User: The target is a heme NO-binding protein from Pseudomonadota.

Target sequence: MYGLVNRALEELIIEKYGEEKWAETRKKARVEVEAFISNEPYPDDVTYHLVGAAHDILGFRVSDLMHEFGVRWMTKTAQENFGALLRAAGASLKEFLLNLPQFHAKVQLIYPKLRPPEFKCSDVGEDSLRLHYFSYRPGLVDFVAGLLDGLGEVYGALVTVTLLEAKAKGADHDVFEVKWISRAKSP

Starting minibinder: SSLFREMLLFMKEFGYALILPYATEEELKEVKEIVKKMEDAKTDEEAQRILDNFFGRLGRKINNR

The two are predicted to dock like this:
Amino acid sequence: MYGLVNRALEELIIEKYGEEKWAETRKKARVEVEAFISNEPYPDDVTYHLVGAAHDILGFRVSDLMHEFGVRWMTKTAQENFGALLRAAGASLKEFLLNLPQFHAKVQLIYPKLRPPEFKCSDVGEDSLRLHYFSYRPGLVDFVAGLLDGLGEVYGALVTVTLLEAKAKGADHDVFEVKWISRAKSP
Amino acid sequence: SSLFREMLLFMKEFGYALILPYATEEELKEVKEIVKKMEDAKTDEEAQRILDNFFGRLGRKINNR
Repeated sequence: MYGLVNRALEELIIEKYGEEKWAETRKKARVEVEAFISNEPYPDDVTYHLVGAAHDILGFRVSDLMHEFGVRWMTKTAQENFGALLRAAGASLKEFLLNLPQFHAKVQLIYPKLRPPEFKCSDVGEDSLRLHYFSYRPGLVDFVAGLLDGLGEVYGALVTVTLLEAKAKGADHDVFEVKWISRAKSP
Repeated sequence: SSLFREMLLFMKEFGYALILPYATEEELKEVKEIVKKMEDAKTDEEAQRILDNFFGRLGRKINNR
């Protein structure tokens, strides 16, 4: 796996529990790498040992970790690489979510072999909607929920995400209820 | 594929979806050429690296434009 996964875990643990808990996690995982380089590949078992140690020491579940990776990707990685493009996609959280279907449709016209996640909206209210999530990639609902919470931070909205229907439980696809409280921000 | 690998692939595909609508016609020609090179790569790690390097560069170029 690329070092960005291991760095995100390191940063998460340091932020929430401090450097001492990170050092304890590294020691338990028997990871001798002192600094991860984001674009460098590392053995997959380095990541698994770190996640296992974090679970044993800190009580992290993989679902909580996936959610936090989603938040951090949206608030850090995506902003650093695509921040202006994200803001161009929507001036508000609601506008961004309503525009998501058009991104998938446009990519299919430009390059049909690229298979991005597909989103559709329904039950659109003033401060809520249902977000339909379609992907051939299994097991990412917690990560997507984290992306949505992170998107709330980007737009200054307090977001609540609830999984209403789960593909993993036999539904056709995953459906999230997304509710928000927008904070007025002056430029 | 592991859960973390699926997550990384999602992040790349979603990132591509954000940048491709804003690419010029010349940049889209580059995308097609890079995908061809990626398809001809000998390993998945090589293919991944080719794709990441290109879209990272293109994404920053478009974002800063």

Advisor: All structures and outcomes here come from computational prediction rather than measurement, so real binding may differ.

User: The first trial puts F4→L and A17→R into the binder. Are they worth making?

Advisor: Probably not; binding is predicted to fall sharply. In the binder's first helix, F4 packs against target M1, V5, T47, Y48, V51, L65 and M66, while A17 touches target P116. The variant has no reliable placement on the target. Leucine may underfill the first site, or arginine may crowd the second, but this trial cannot separate them.

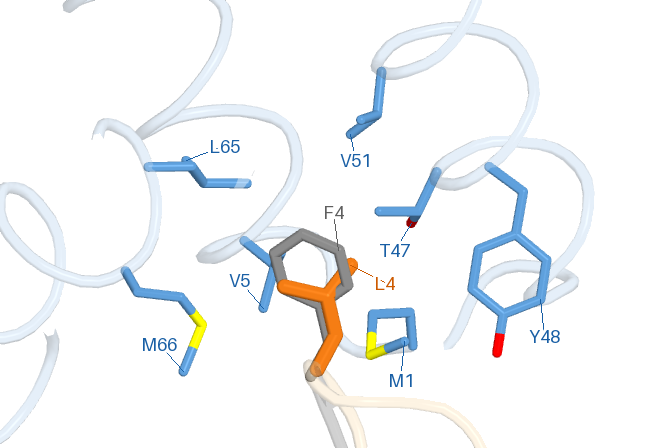
Binder F4→L, with the old side chain gray, the new one orange, and target residues including M1, V5, Y48 and M66 blue. The close-ups each come from a single predicted structure, whose polar contacts are dashed; some don't hold up in repeat predictions, and the text doesn't count them.

User: With F14→Y, does the binder hold on as well as before?

Advisor: No, it is predicted to hold less well. Binder F14, also in the first helix, lies against target W73, L100 and P117. Tyrosine keeps W73 and L100 but loses P117. Its hydroxyl gains no hydrogen bond to the target, so it is probably a burden in these oily surroundings.

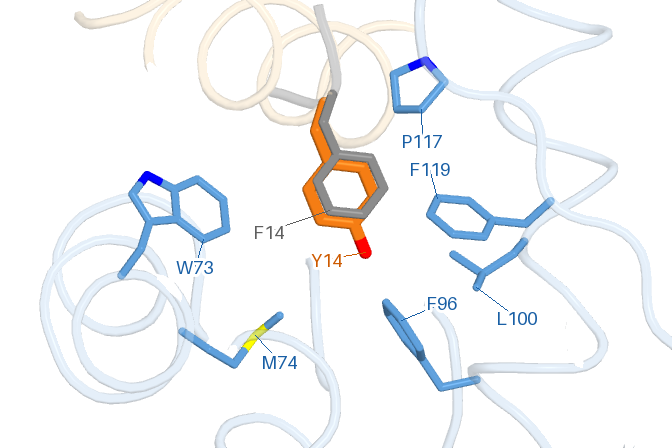
Binder F14→Y near target W73, L100 and P117.

User: True or false: L8→F with E13→F changes binding very little.

Advisor: False; predicted binding deteriorates. Binder position 8 touches target L4 with either side chain. Binder E13 packs against target R115 and P116 and forms a salt bridge with R137, whereas phenylalanine contacts F103, H104, V107, P116 and P117. The new packing may not repay the lost charge pair, though L8→F could also contribute.

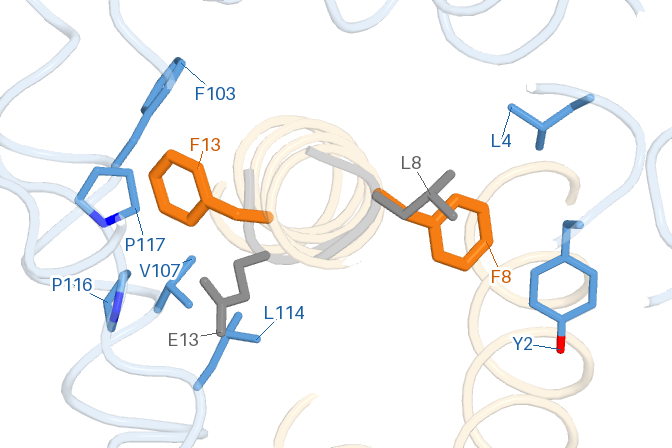
Binder E13→F and L8→F among target L4, F103, V107 and P116.

User: Does the N63→D variant gain or lose affinity?

Advisor: Neither; predicted affinity is about the same. Binder N63, in the third helix, hydrogen-bonds to the backbone of target G83, A84 and L85. The similarly shaped aspartate keeps those bonds and the packing on F82 and A84, giving up only N81. The starting design remains the incumbent, the best so far.

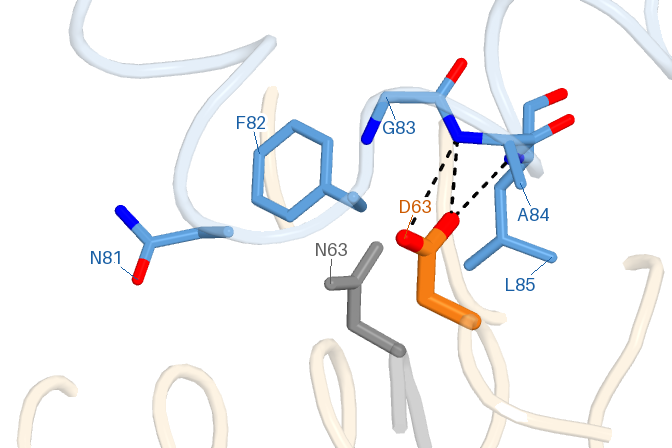
Binder N63→D beside target N81 through L85.

User: Is the variant with M11→W and I19→F worse at binding than the incumbent?

Advisor: Yes, it is predicted to be worse. Binder M11 rests on target W73 and F143. Tryptophan keeps W73 but trades F143 for A78 and L147, and binder F14 loses W73. Binder I19 packs on target F82 and L85, while phenylalanine only grazes L85. Either larger side chain may fit poorly.

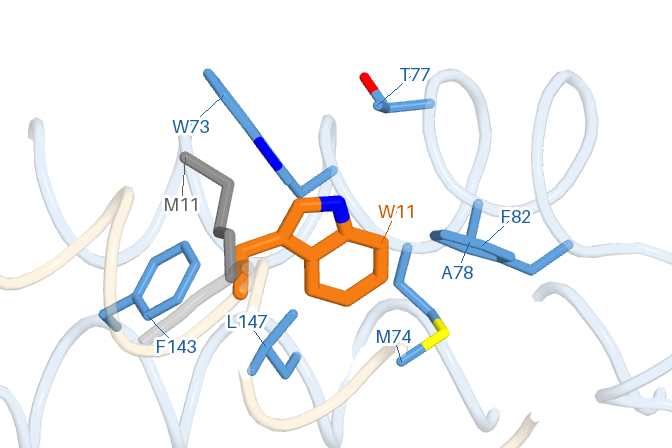
Binder M11→W near target W73, A78, F143 and L147.

User: Does L28→Q make a better or a worse binder?

Advisor: A better one, by prediction, and it becomes the incumbent. Position 28, in the binder's second helix, touches target I110 before and after. Binder L20 and V31 now reach I110 too, although some contacts disappear, including the salt bridge from binder R5 to target D44. The helices may settle differently, but the contacts give no clear reason for the gain.

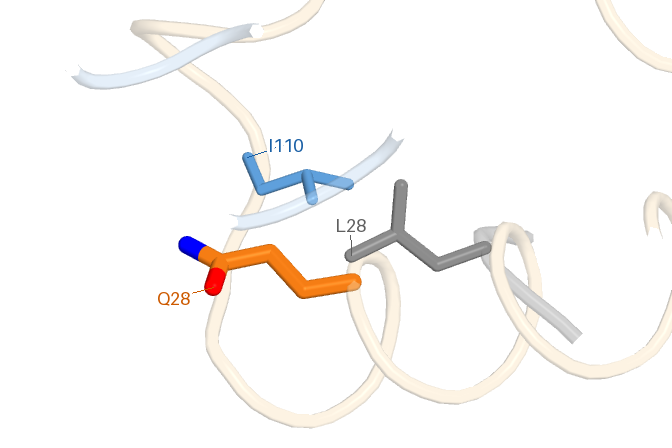
Binder L28→Q beside target I110.

User: Is Y22→F worth adding?

Advisor: Probably, yes. A gain in binding is predicted, so it joins L28→Q in the incumbent. Binder Y22, in the loop after the first helix, packs on target L85 and A88 and hydrogen-bonds to the backbone of A89. Phenylalanine gives up that bond but packs on L85, A88, A89 and F103. This hydrophobic patch seems to suit a plain ring better.

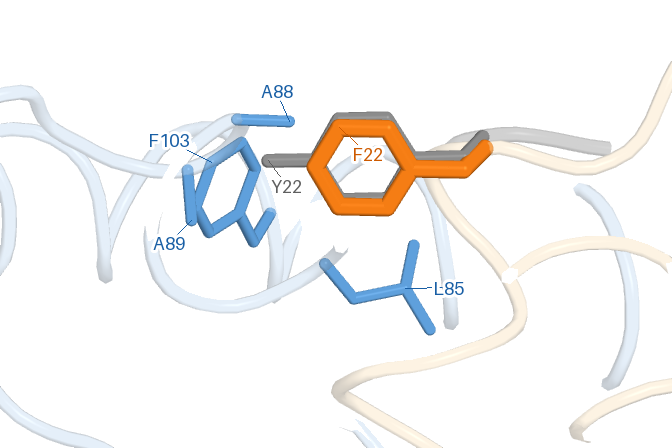
Binder Y22→F against target L85, A88, A89 and F103.

User: Does the F10→Y variant keep its hold on the target?

Advisor: No, its predicted hold is far weaker. Binder F10, in the first helix, sits in a pocket of target P117, Y133, L140, F143, V144 and L147. Tyrosine keeps those neighbors and adds R137, yet makes no hydrogen bond to the target. The likely cost is burying a hydroxyl in a snug, largely nonpolar space.

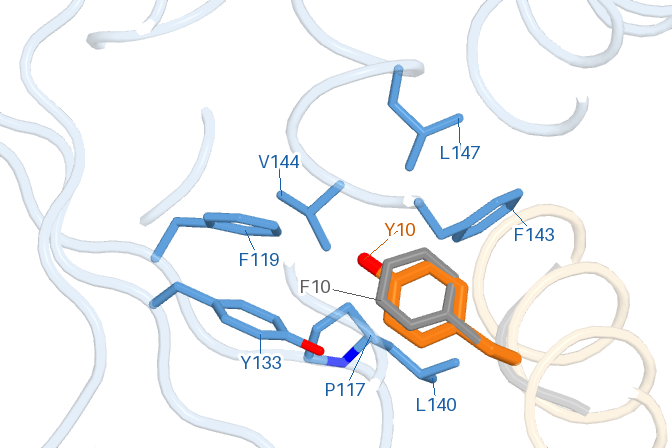
Binder F10→Y among target P117, Y133, L140, F143, V144 and L147.

User: True or false: L9→W with V35→T makes little difference to binding.

Advisor: False; binding is expected to weaken. Binder position 9 contacts target R137 either way. In the second helix, threonine keeps valine's packing on target Y111, adds a hydrogen bond to it and reaches K113. Meanwhile, binder L20, P21 and F22 lose target Y111, V107 and F103, respectively. Those losses may outweigh the new bond, but neither substitution can be singled out.

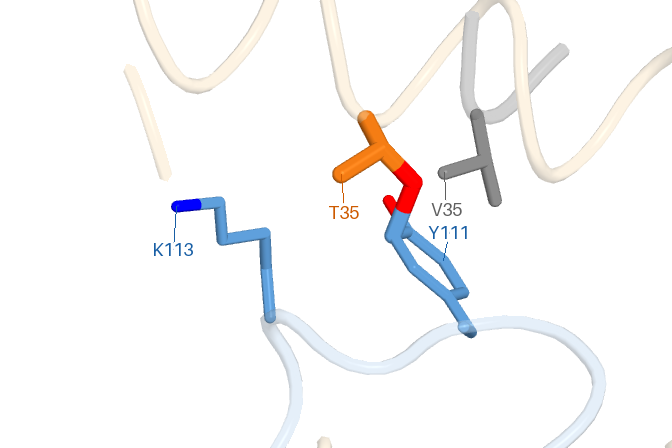
Binder V35→T beside target Y111 and K113.

User: Tell me whether N63→I gains or loses affinity.

Advisor: Neither; the predicted affinity barely moves, and the incumbent stays. Isoleucine loses asparagine's hydrogen bonds to the target backbone at G83, A84 and L85, and packs on F82 and L85. Since aspartate is tolerated too, either those bonds contribute little or nonpolar packing can replace them.

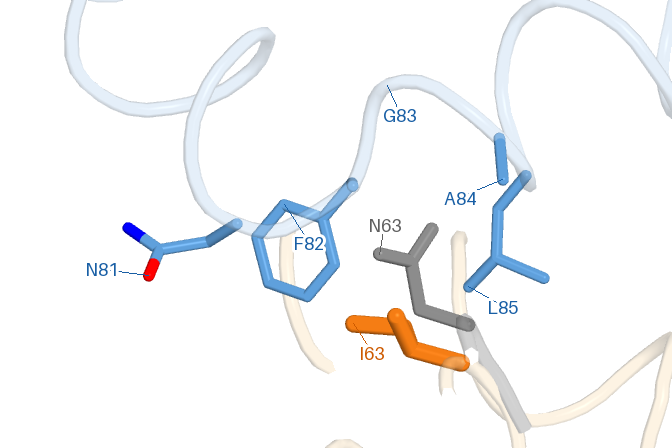
Binder N63→I near target F82, G83, A84 and L85.

User: Do F10→I and V35→L leave the binder worse than the incumbent?

Advisor: Yes, far worse in the prediction. The model no longer places it confidently, so there are no new contacts to compare. Shorter, branched isoleucine may fail to fill F10's pocket around target Y133 and F143. Together with the tyrosine result, that suggests a demanding site, although replacing binder V35 next to target Y111 may also matter.

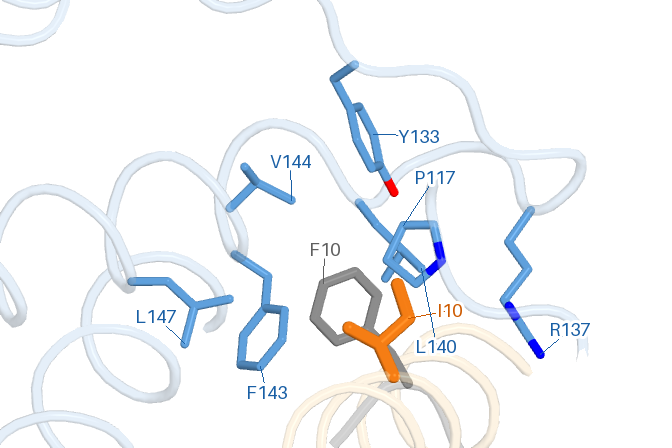
Binder F10→I among target Y133, L140, F143 and L147.

User: What about M11→Q with K12→L: a better binder or a worse one?

Advisor: It is predicted to be better, and both substitutions enter the incumbent. Glutamine keeps methionine's contacts with target W73 and F143, while binder position 12 has no consistent target contact in either form. Nearby, binder E13 gains packing and a backbone hydrogen bond with target R115, and binder F14 trades target P117 for L100. Glutamine's slim shape may suit the site, or leucine may stabilize the helix; the credit cannot be divided.

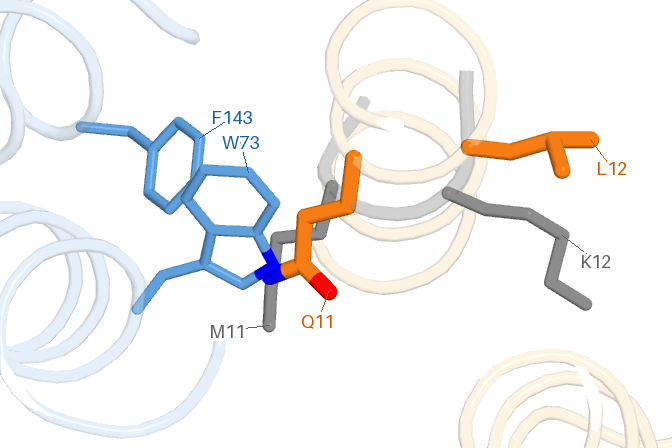
Binder M11→Q and K12→L, with target W73 and F143.

User: Is it worth combining L9→F and Q48→L?

Advisor: Not for binding; little change is expected, so the incumbent stands. Binder position 9 still packs on target R137, and position 48, in the third helix, still packs on target Y2. Neither finds a new partner.

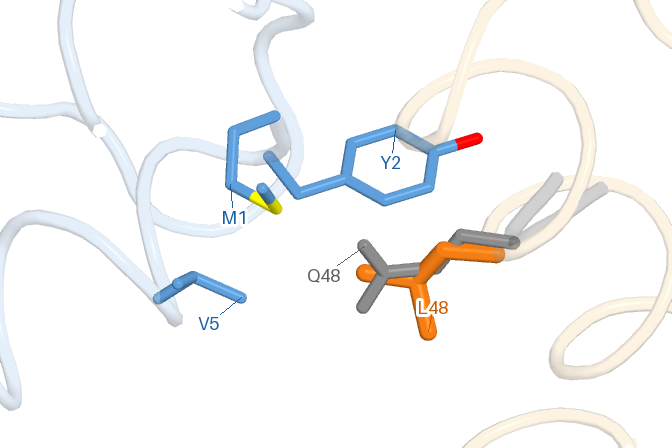
Binder Q48→L near target M1, Y2 and V5.

User: With L9→F alone, does the binder hold on as well as the incumbent?

Advisor: Yes, about as well, according to the prediction. The ring lies against target R137 as leucine does, apparently adding nothing useful. Binder F14 regains target P117, while binder Q48 and R60 lose target Y2 and N81. The substitution is not carried forward.

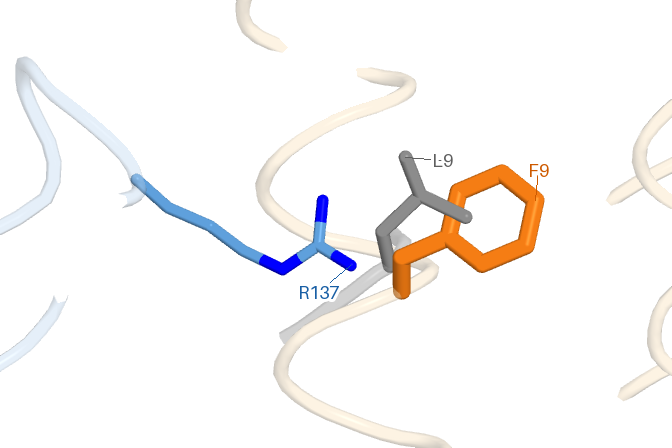
Binder L9→F against target R137.

User: True or false: Q48→L alone changes binding very little.

Advisor: False; modelled binding deteriorates. Leucine keeps glutamine's contact with target Y2, while binder F14 trades target F103 for P117 and binder V31 loses target Y111. The contacts do not explain why this substitution costs something alone but not alongside L9→F. Its effect appears to depend on context.

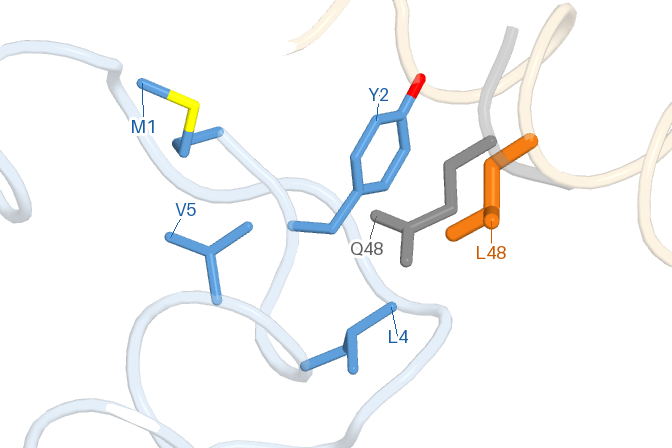
Binder Q48→L beside target M1, Y2, L4 and V5.

User: Does V31→P gain or lose affinity?

Advisor: It is predicted to lose affinity. Binder V31 packs on target Y111, whereas proline only brushes L114, and binder Q28 loses target I110. Proline lacks the backbone NH needed for helical hydrogen bonding, so it probably distorts the second helix.

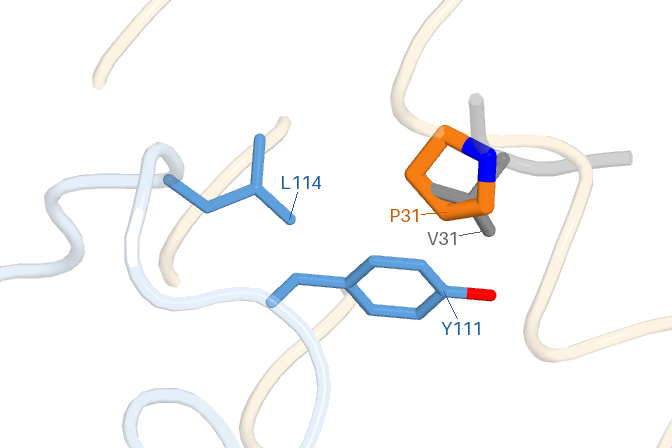
Binder V31→P near target Y111 and L114.

User: Which design is best overall, and what does this target want?

Advisor: The best carries M11→Q, K12→L, Y22→F and L28→Q. It is predicted to bind far better than the starting design, with a confidently modelled interface.

Final sequence: SSLFREMLLFQLEFGYALILPFATEEEQKEVKEIVKKMEDAKTDEEAQRILDNFFGRLGRKINNR

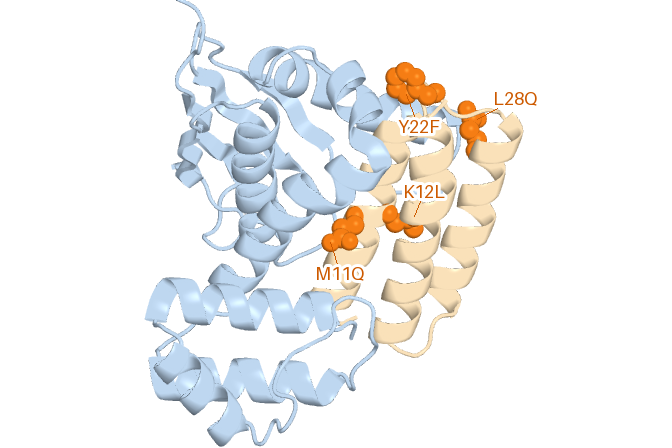
The final complex, with the target pale blue, the binder pale orange and the side chains that differ from the start as orange spheres.

The predictions favor a hydrophobic face on the binder's first helix and the following loop. They prefer phenylalanine to tyrosine at binder position 10, in the pocket by target Y133 and F143; at 14, against target W73 and L100; and at 22, on target L85 and A88. Binder L3, M7, L18 and L20 extend that packing but are not tested individually.

They also support keeping binder F4 by target M1 and V5, a small A17, and E13 paired with target R137, though that evidence comes from paired substitutions. Glutamine suits binder position 28 by target I110 and, alongside L12, position 11 by target W73. Valines at 31 and 35 supply nonpolar contact with target Y111. Binder position 9 accepts leucine or phenylalanine, and 63 accepts asparagine, aspartate or isoleucine, while 48 is safer as glutamine.

The predictions discourage hydroxyls on the rings at 10, 14 and 22, proline at 31, and added bulk at 11 and 19 together.